# Mutating a minibinder against the exodeoxyribonuclease 7 small subunit

The target is the exodeoxyribonuclease 7 small subunit from Pseudomonadota.

Target sequence: MTEDLSQLSFEDALAQLEEIVRQLEGGQLRLQDAIASYERGAALRRYCDTKLNEADARVQAIIQRADGALETKSMD

Starting binder: MSLKELVKELKKKVKKAEKADKDPNATLKELFKAIKEAVEVAQKIFKLNPDPEEVLSNPEVKALVKLLQKLQDRGAKKFKKRFGLNQ

Modelled complex:
């Protein structure tokens, strides 16, 4: 029953991660369920971190194009 | 969609992301969805106008893209703080 995280959108993975953290912080899970949720939360956290790095790189690339064009033309 | 319309859309999306960043009740999902939408509009602007000098003729685009960078950085910090990755 292992879910393939590559099928999740970043936004849905974030939502699942937030729910897992809420459940773990609430202390309402039985021990075995808490262990499973912790393991899945770790996988989701790694997946989300990877996607954040990708998104950050895209934003940086956009910024670099805008700043590079301004630097080439003139410096303020 | 024209460049002028895309710039208006970029402003709208960036302001939505800024609002979510400042709203203590907004989820990270809402914040990053708004950022993603703004990034997509910014990418369209650069695709339609591959000449950087034409993009530079609109200082509002430069300001909005820099604000978007700040919001992405803040969102990443919030994610790391929330989920134990903040150092």
């Amino acid at each position: 029953m292992t879910e393939d995280l590559s099928q999740l959108s970043f936004e849905d993975a974030l939502a699942q991660l937030e729910e897992i953290v809420r459940q773990l912080e609430g202390g309402q899970l039985r021990l075995q369920d808490a262990i499973a949720s912790y393991e899945r939360g770790a996988a989701l956290r790694r997946y989300c971190d990877t996607k954040l790095n990708e998104a950050d790189a895209r934003v940086q690339a956009i910024i670099q194009r805008a700043d590079g064009a301004l630097e080439t033309k003139s410096m303020d | 969609m024209s460049l002028k319309e895309l710039v208006k859309e970029l402003k709208k999306k960036v302001k939505k992301a800024e609002k979510a960043d400042k709203d203590p009740n907004a989820t990270l999902k809402e914040l990053f969805k708004a950022i993603k939408e703004a990034v997509e509009v910014a990418q369209k602007i650069f695709k339609l106008n591959p000449d950087p000098e034409e993009v530079l003729s609109n200082p509002e685009v430069k300001a909005l893209v820099k604000l978007l960078q700040k919001l992405q950085d803040r969102g990443a910090k919030k994610f790391k703080k929330r989920f134990g990755l903040n150092q």

All structures here are predicted, and every outcome is computed from them rather than measured.

## 1. Binder position 83

Valine in place of Phe83 likely disfavors complex formation. Neither this mutant nor the starting design, the first incumbent, can be placed reliably on the target, so no contact explains the loss.

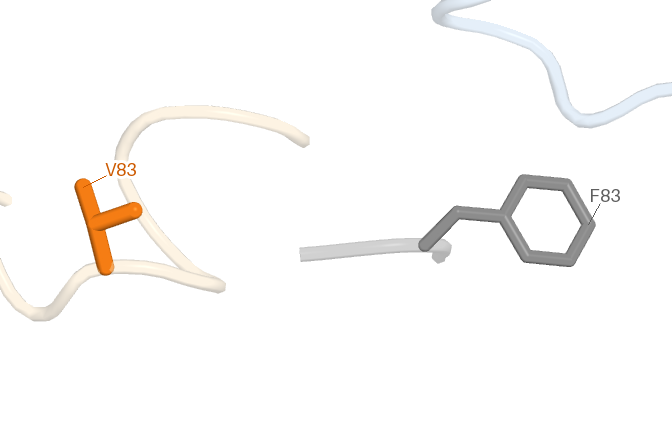
Valine in place of Phe83, with the old side chain gray and the new orange; target residues, blue in close-ups, are too distant to appear here. Each close-up shows one of several predicted models, with close polar atoms joined by dashes; the text goes by what most predictions agree on, which may be fewer bonds.

## 2. Binder positions 5, 32 and 62

With lysine in place of Glu5, aspartate in place of Phe32 and arginine in place of Lys62, the modelled mutant seems to bind less strongly than the incumbent. Its placement is uncertain, and no single mutation can be blamed.

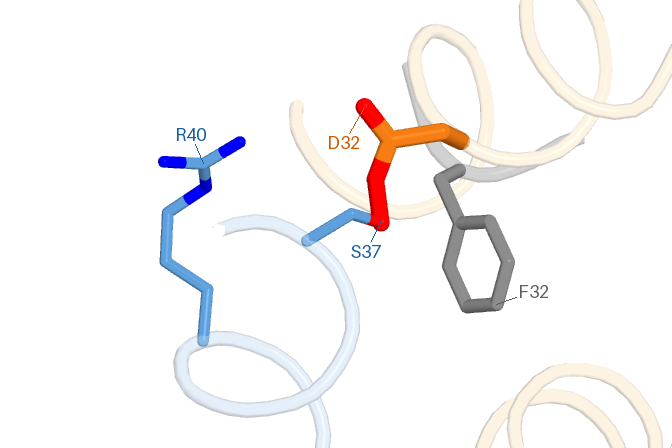
Aspartate in place of Phe32, with target Ser37 and Arg40.

## 3. Binder position 27

For lysine in place of Thr27, the model expects binding to hold. The added loop charge leaves the docking unresolved and is not kept.

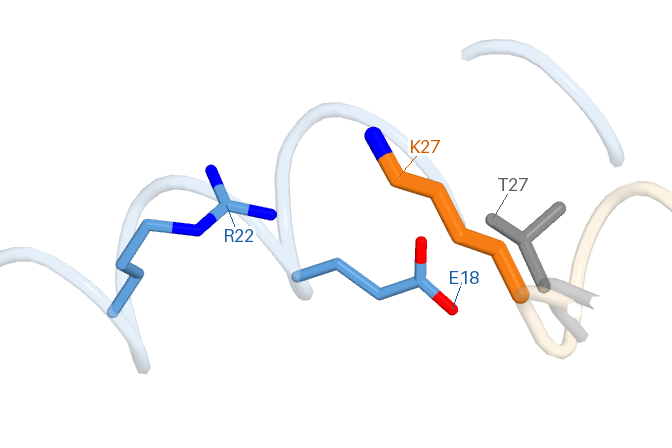
Lysine in place of Thr27, with target Glu18 and Arg22.

## 4. Binder positions 42, 43 and 83

Once threonine is put in place of Ala42, methionine in place of Gln43 and valine in place of Phe83, the predicted interaction is undermined. There are no dependable contacts to read, though Val83 is already unfavorable alone.

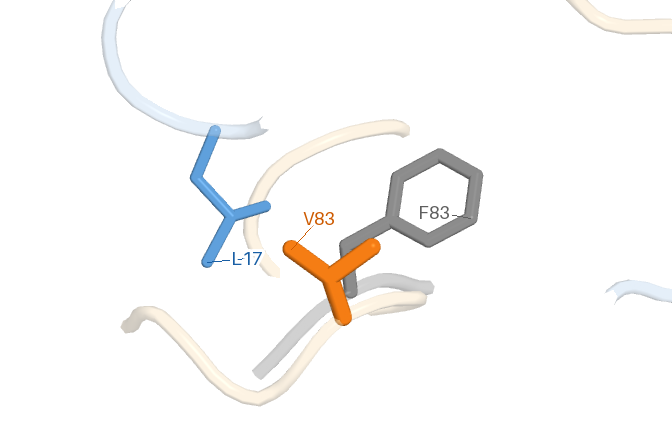
Valine in place of Phe83, with target Leu17.

## 5. Binder position 85

Relative to the incumbent, lysine in place of Leu85 seems to disfavor the modelled complex. A hydrophobic loop residue becomes charged, but without a settled binding mode the cause stays open.

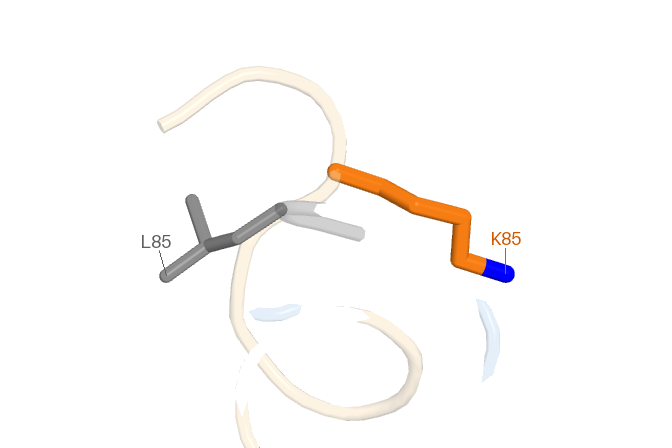
Lysine in place of Leu85, with no target residue near enough to draw.

## 6. Binder position 68

Arginine in place of Leu68 is predicted to disfavor complex formation. This mutation in helix 4 also trades a nonpolar side chain for a charge, and the geometry is again too uncertain to interpret.

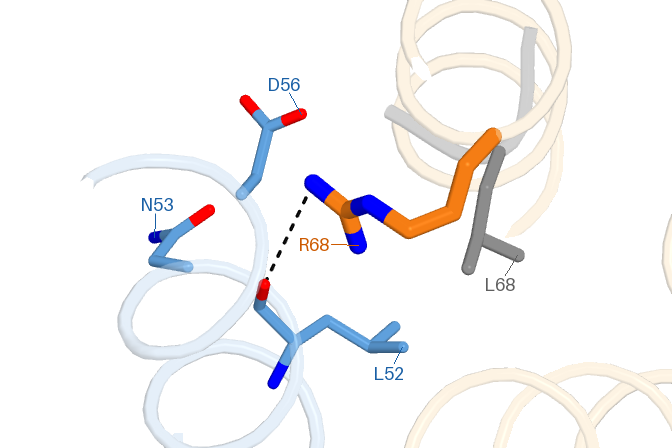
Arginine in place of Leu68, with target Leu52, Asn53 and Asp56.

## 7. Binder positions 56, 73 and 82

The mutant with arginine in place of Leu56, proline in place of Asp73 and lysine in place of Arg82 seems, as modelled, to bind less strongly than the incumbent. Proline may disrupt helix 4, but its effect is not isolated and no reliable complex emerges.

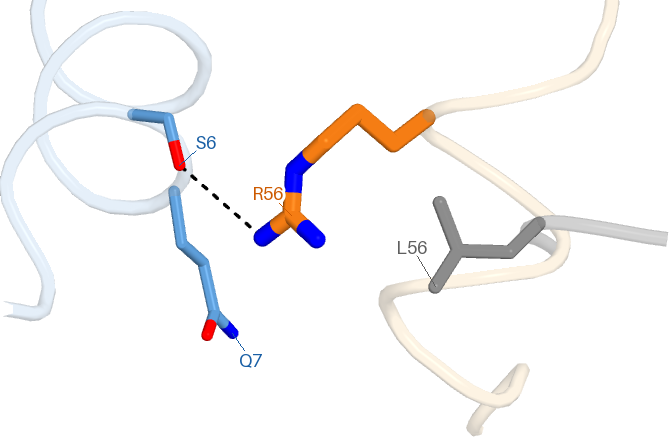
Arginine in place of Leu56, with target Ser6 and Gln7.

## 8. Binder position 62

For tyrosine in place of Lys62, the model expects binding to rise. A well-defined complex appears for the first time. Tyr62, in helix 4, rests against target Ala66 and Leu70 and hydrogen-bonds to target Asp67. A ring with a polar tip plausibly suits this nonpolar patch with its acidic edge. The mutant becomes the incumbent.

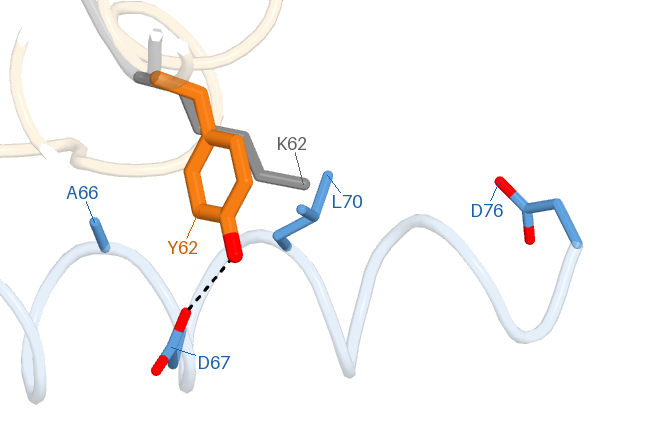
Tyrosine in place of Lys62, with target Ala66, Asp67, Leu70 and Asp76.

## 9. Binder position 83

With arginine in place of Phe83, the predicted interaction is severely undermined. In the incumbent, this helix 4 phenylalanine lies against target Leu17, Glu18, Val21 and Arg45; the mutant no longer docks reliably. A positive charge probably fits poorly beside the target's aliphatic side chains and Arg45.

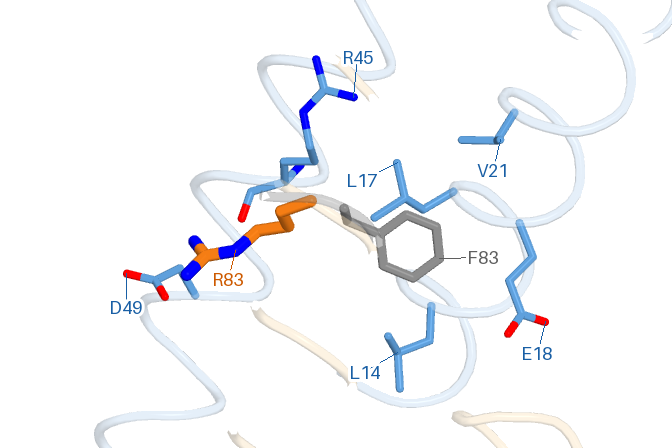
Arginine in place of Phe83, with target Leu17, Glu18, Val21 and Arg45.

## 10. Binder position 52

Relative to the incumbent, valine in place of Pro52 seems to favor the modelled complex. In helix 3, proline touches target Ala69, whereas valine meets target Arg65. The branched side chain may fit the arginine's aliphatic stem, though a backbone effect is also possible. Val52 is carried forward.

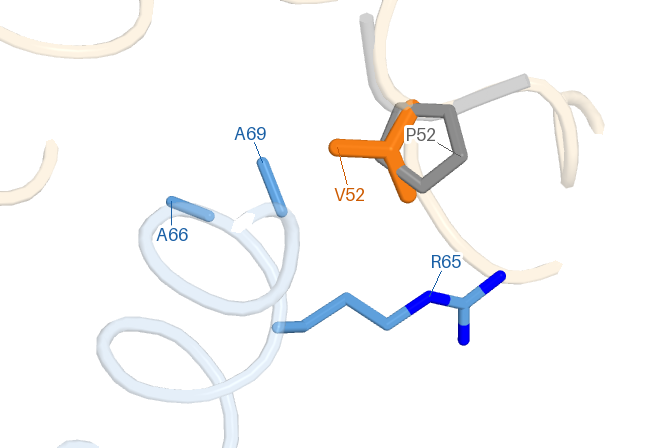
Valine in place of Pro52, with target Arg65, Ala66 and Ala69.

## 11. Binder position 86

Phenylalanine in place of Asn86 is predicted to favor complex formation. The loop asparagine has no lasting partner, while the ring nestles among target Leu17, Ile20, Val21, Leu24, Tyr38, Gly41, Ala42 and Arg45. Binder Phe79 now reaches target Arg45, and binder Leu85 gains packing and a backbone hydrogen bond with target Tyr38.

Filling this largely hydrophobic pocket apparently outweighs losing the salt bridge from binder Lys36 to target Glu11, and the contacts of binder Gln72 and Ala76 with target Ala55 and Leu52. Phe86 is kept.

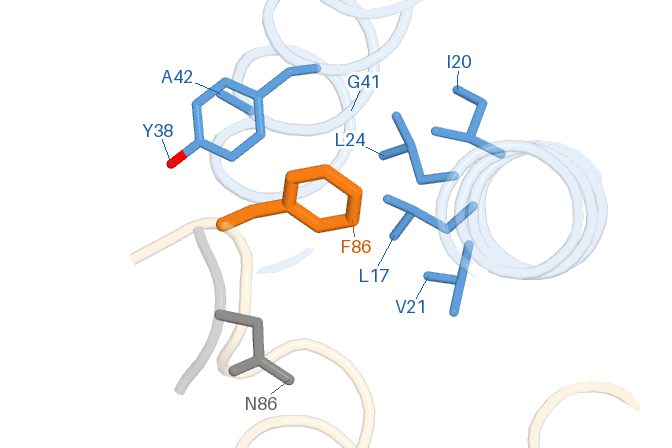
Phenylalanine in place of Asn86, with target Leu17, Ile20, Val21, Leu24 and Tyr38.

## 12. Binder positions 29, 43 and 53

With isoleucine in place of Lys29, glutamate in place of Gln43 and lysine in place of Glu53, the modelled mutant seems to bind more strongly than the incumbent. In helix 2, Ile29 keeps lysine's contact with target Glu11 and adds Leu14 and Ala15. Glu43 turns a hydrogen bond with target Arg58 into a salt bridge, staying against target Ile62.

In helix 3, where Glu53 only grazes target Lys73, Lys53 lies against target Thr72 and pairs with target Asp76. Better charge matching may contribute, but this mutant cannot apportion the gain. All three mutations are kept.

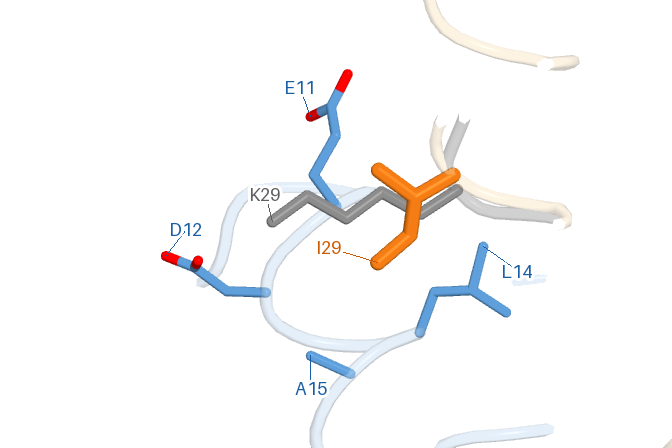
Isoleucine in place of Lys29, with target Glu11, Asp12, Leu14 and Ala15.

## 13. Binder position 79

For isoleucine in place of Phe79, the model expects binding to fall. The helix 4 ring spans target Leu14, Leu17, Arg45, Cys48 and Leu52; isoleucine retains only Leu14 and Leu52 while adding target Phe10. Binder Gln72 and Phe83 also lose packing, although binder Lys66 gains target Ile63. Hydrophobicity alone appears insufficient without the ring's reach, and Phe79 stays.

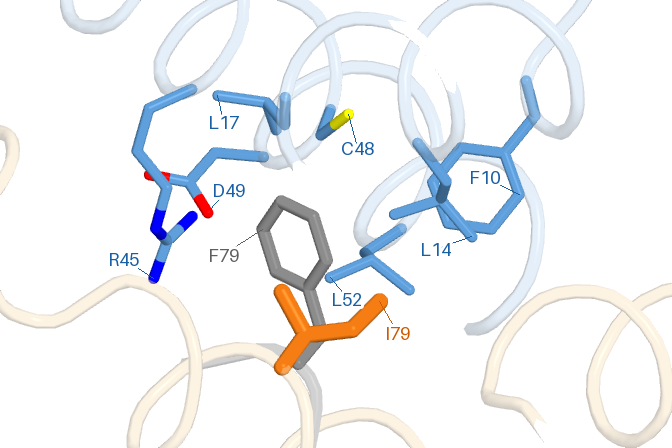
Isoleucine in place of Phe79, with target Phe10, Leu14, Leu17, Arg45, Cys48 and Leu52.

## 14. Binder position 29

Once lysine is restored in place of Ile29, the predicted interaction is preserved. Contacts with target Leu14 and Ala15 vanish, leaving only Glu11. The gain in mutant 12 therefore probably comes from binder Glu43, Lys53 or both. The incumbent retains Ile29.

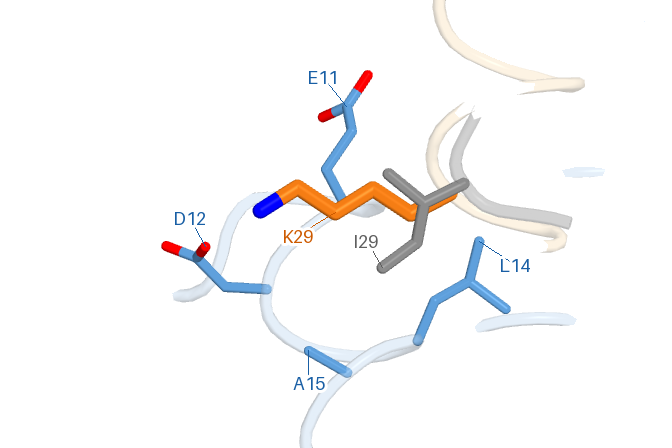
Lysine in place of Ile29, with target Glu11, Asp12, Leu14 and Ala15.

## 15. Binder position 86

Relative to the incumbent, asparagine in place of Phe86 seems to disfavor the modelled complex strongly. The pocket contacts and a backbone hydrogen bond to target Arg45 disappear, and binder Leu85 releases target Tyr38. A recovered salt bridge from binder Lys36 to target Glu11 does not compensate. The reversal points to Phe86 as an anchor, and it stays.

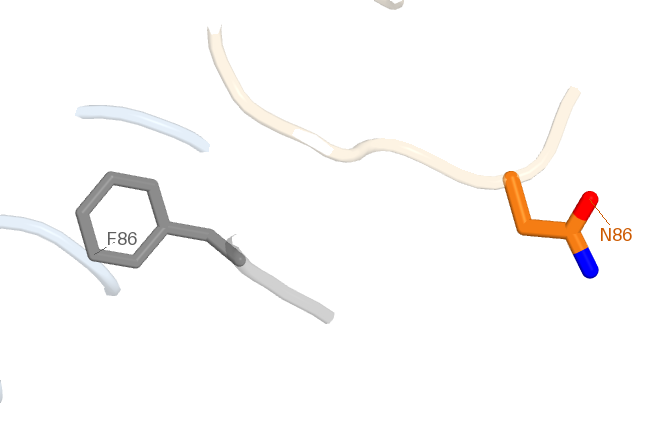
Asparagine in place of Phe86, with no target residue near enough to draw.

## 16. Binder position 40

Alanine in place of Glu40 likely leaves complex formation unaffected. Either side chain merely brushes target Arg58 from helix 2, so the opposite charges seem to contribute little. The incumbent is unchanged.

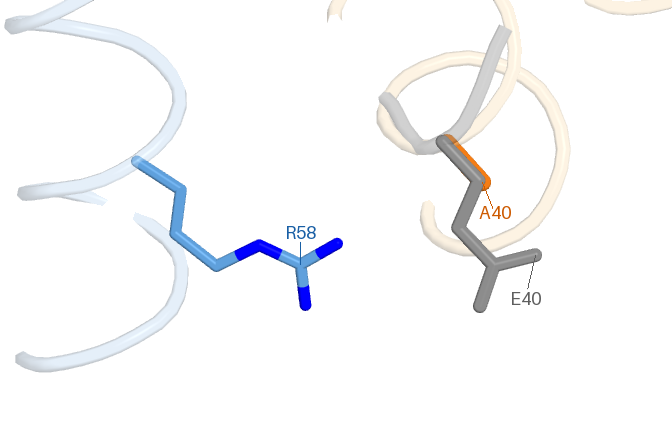
Alanine in place of Glu40, with target Arg58.

## 17. Binder position 73

With histidine in place of Asp73, the modelled mutant seems to bind about as strongly as the incumbent. In helix 4, a like-charge approach to target Asp56 gives way to a hydrogen bond. Binder Tyr62, Lys66 and Gln72 gain contacts, while Gln72 loses target Val59. The contacts do not explain why this brings no benefit, and Asp73 remains.

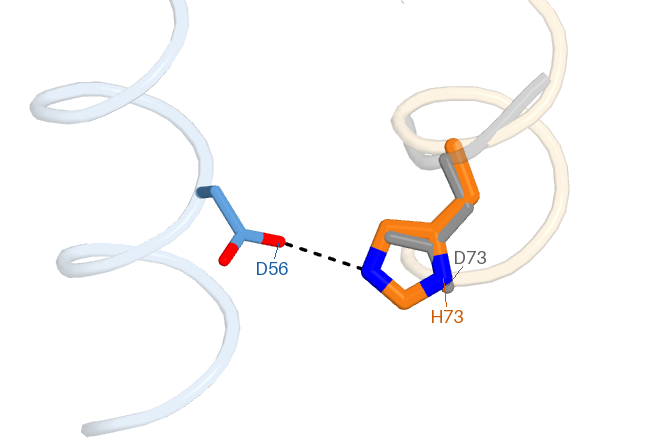
Histidine in place of Asp73, with target Asp56.

## 18. Binder position 50

For asparagine in place of Pro50, the model expects binding to hold. The loop proline only skims target Arg65 and asparagine finds no stable partner, so little seems at stake. The mutation is not adopted.

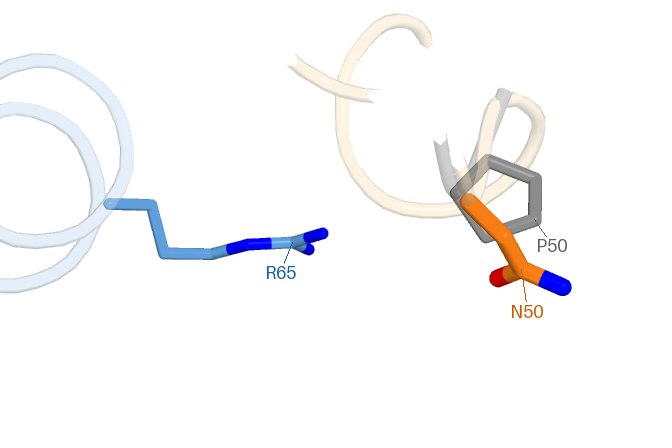
Asparagine in place of Pro50, with target Arg65.

## 19. Binder position 83

Once asparagine is put in place of Phe83, the predicted interaction is undermined. Contact with target Leu17 and a backbone hydrogen bond to target Arg45 survive, but packing against target Leu14, Glu18 and Val21 is lost. Binder Leu85 shifts its packing from target Tyr38 to Leu24, and binder Phe86 loses target Ile20. Like valine and arginine, asparagine presumably lacks the broad nonpolar face this site favors.

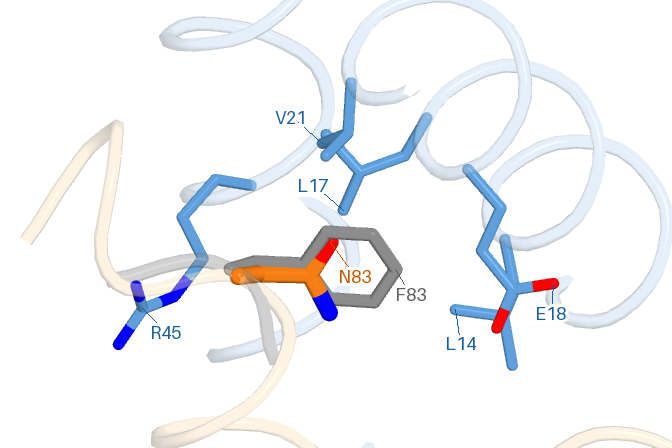
Asparagine in place of Phe83, with target Leu14, Leu17, Glu18, Val21 and Arg45.

## What the target wants from a binder

The best design is mutant 12, with a confidently modelled interface and far better predicted binding than the start. It has acquired Ile29, Glu43, Val52, Lys53, Tyr62 and Phe86.

Final binder: MSLKELVKELKKKVKKAEKADKDPNATLIELFKAIKEAVEVAEKIFKLNPDVKEVLSNPEVYALVKLLQKLQDRGAKKFKKRFGLFQ

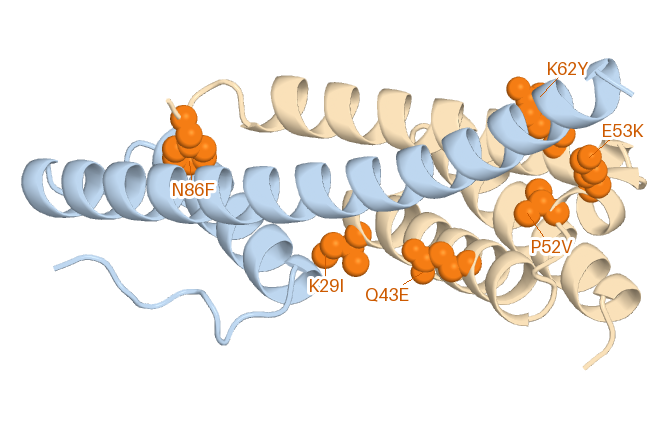
The final complex, with the target pale blue, the binder pale orange and side chains that differ from the start as orange spheres.

The predictions favor large aromatic side chains at binder positions 79, 83 and 86, covering the target's hydrophobic surface around Leu14, Leu17, Val21 and Tyr38. At the other end of the interface, they favor tyrosine at 62, combining packing with a hydrogen bond to target Asp67, and valine at 52 against target Arg65. An acid at 43 and a base at 53, facing target Arg58 and Asp76, are supported jointly but not individually.

Binder positions 29, 40, 50 and 73 tolerate the substitutions tried. Above all, the predictions advise against exchanging the three phenylalanines for smaller, polar or charged residues: even the aliphatic replacements tried at 79 and 83 fall short.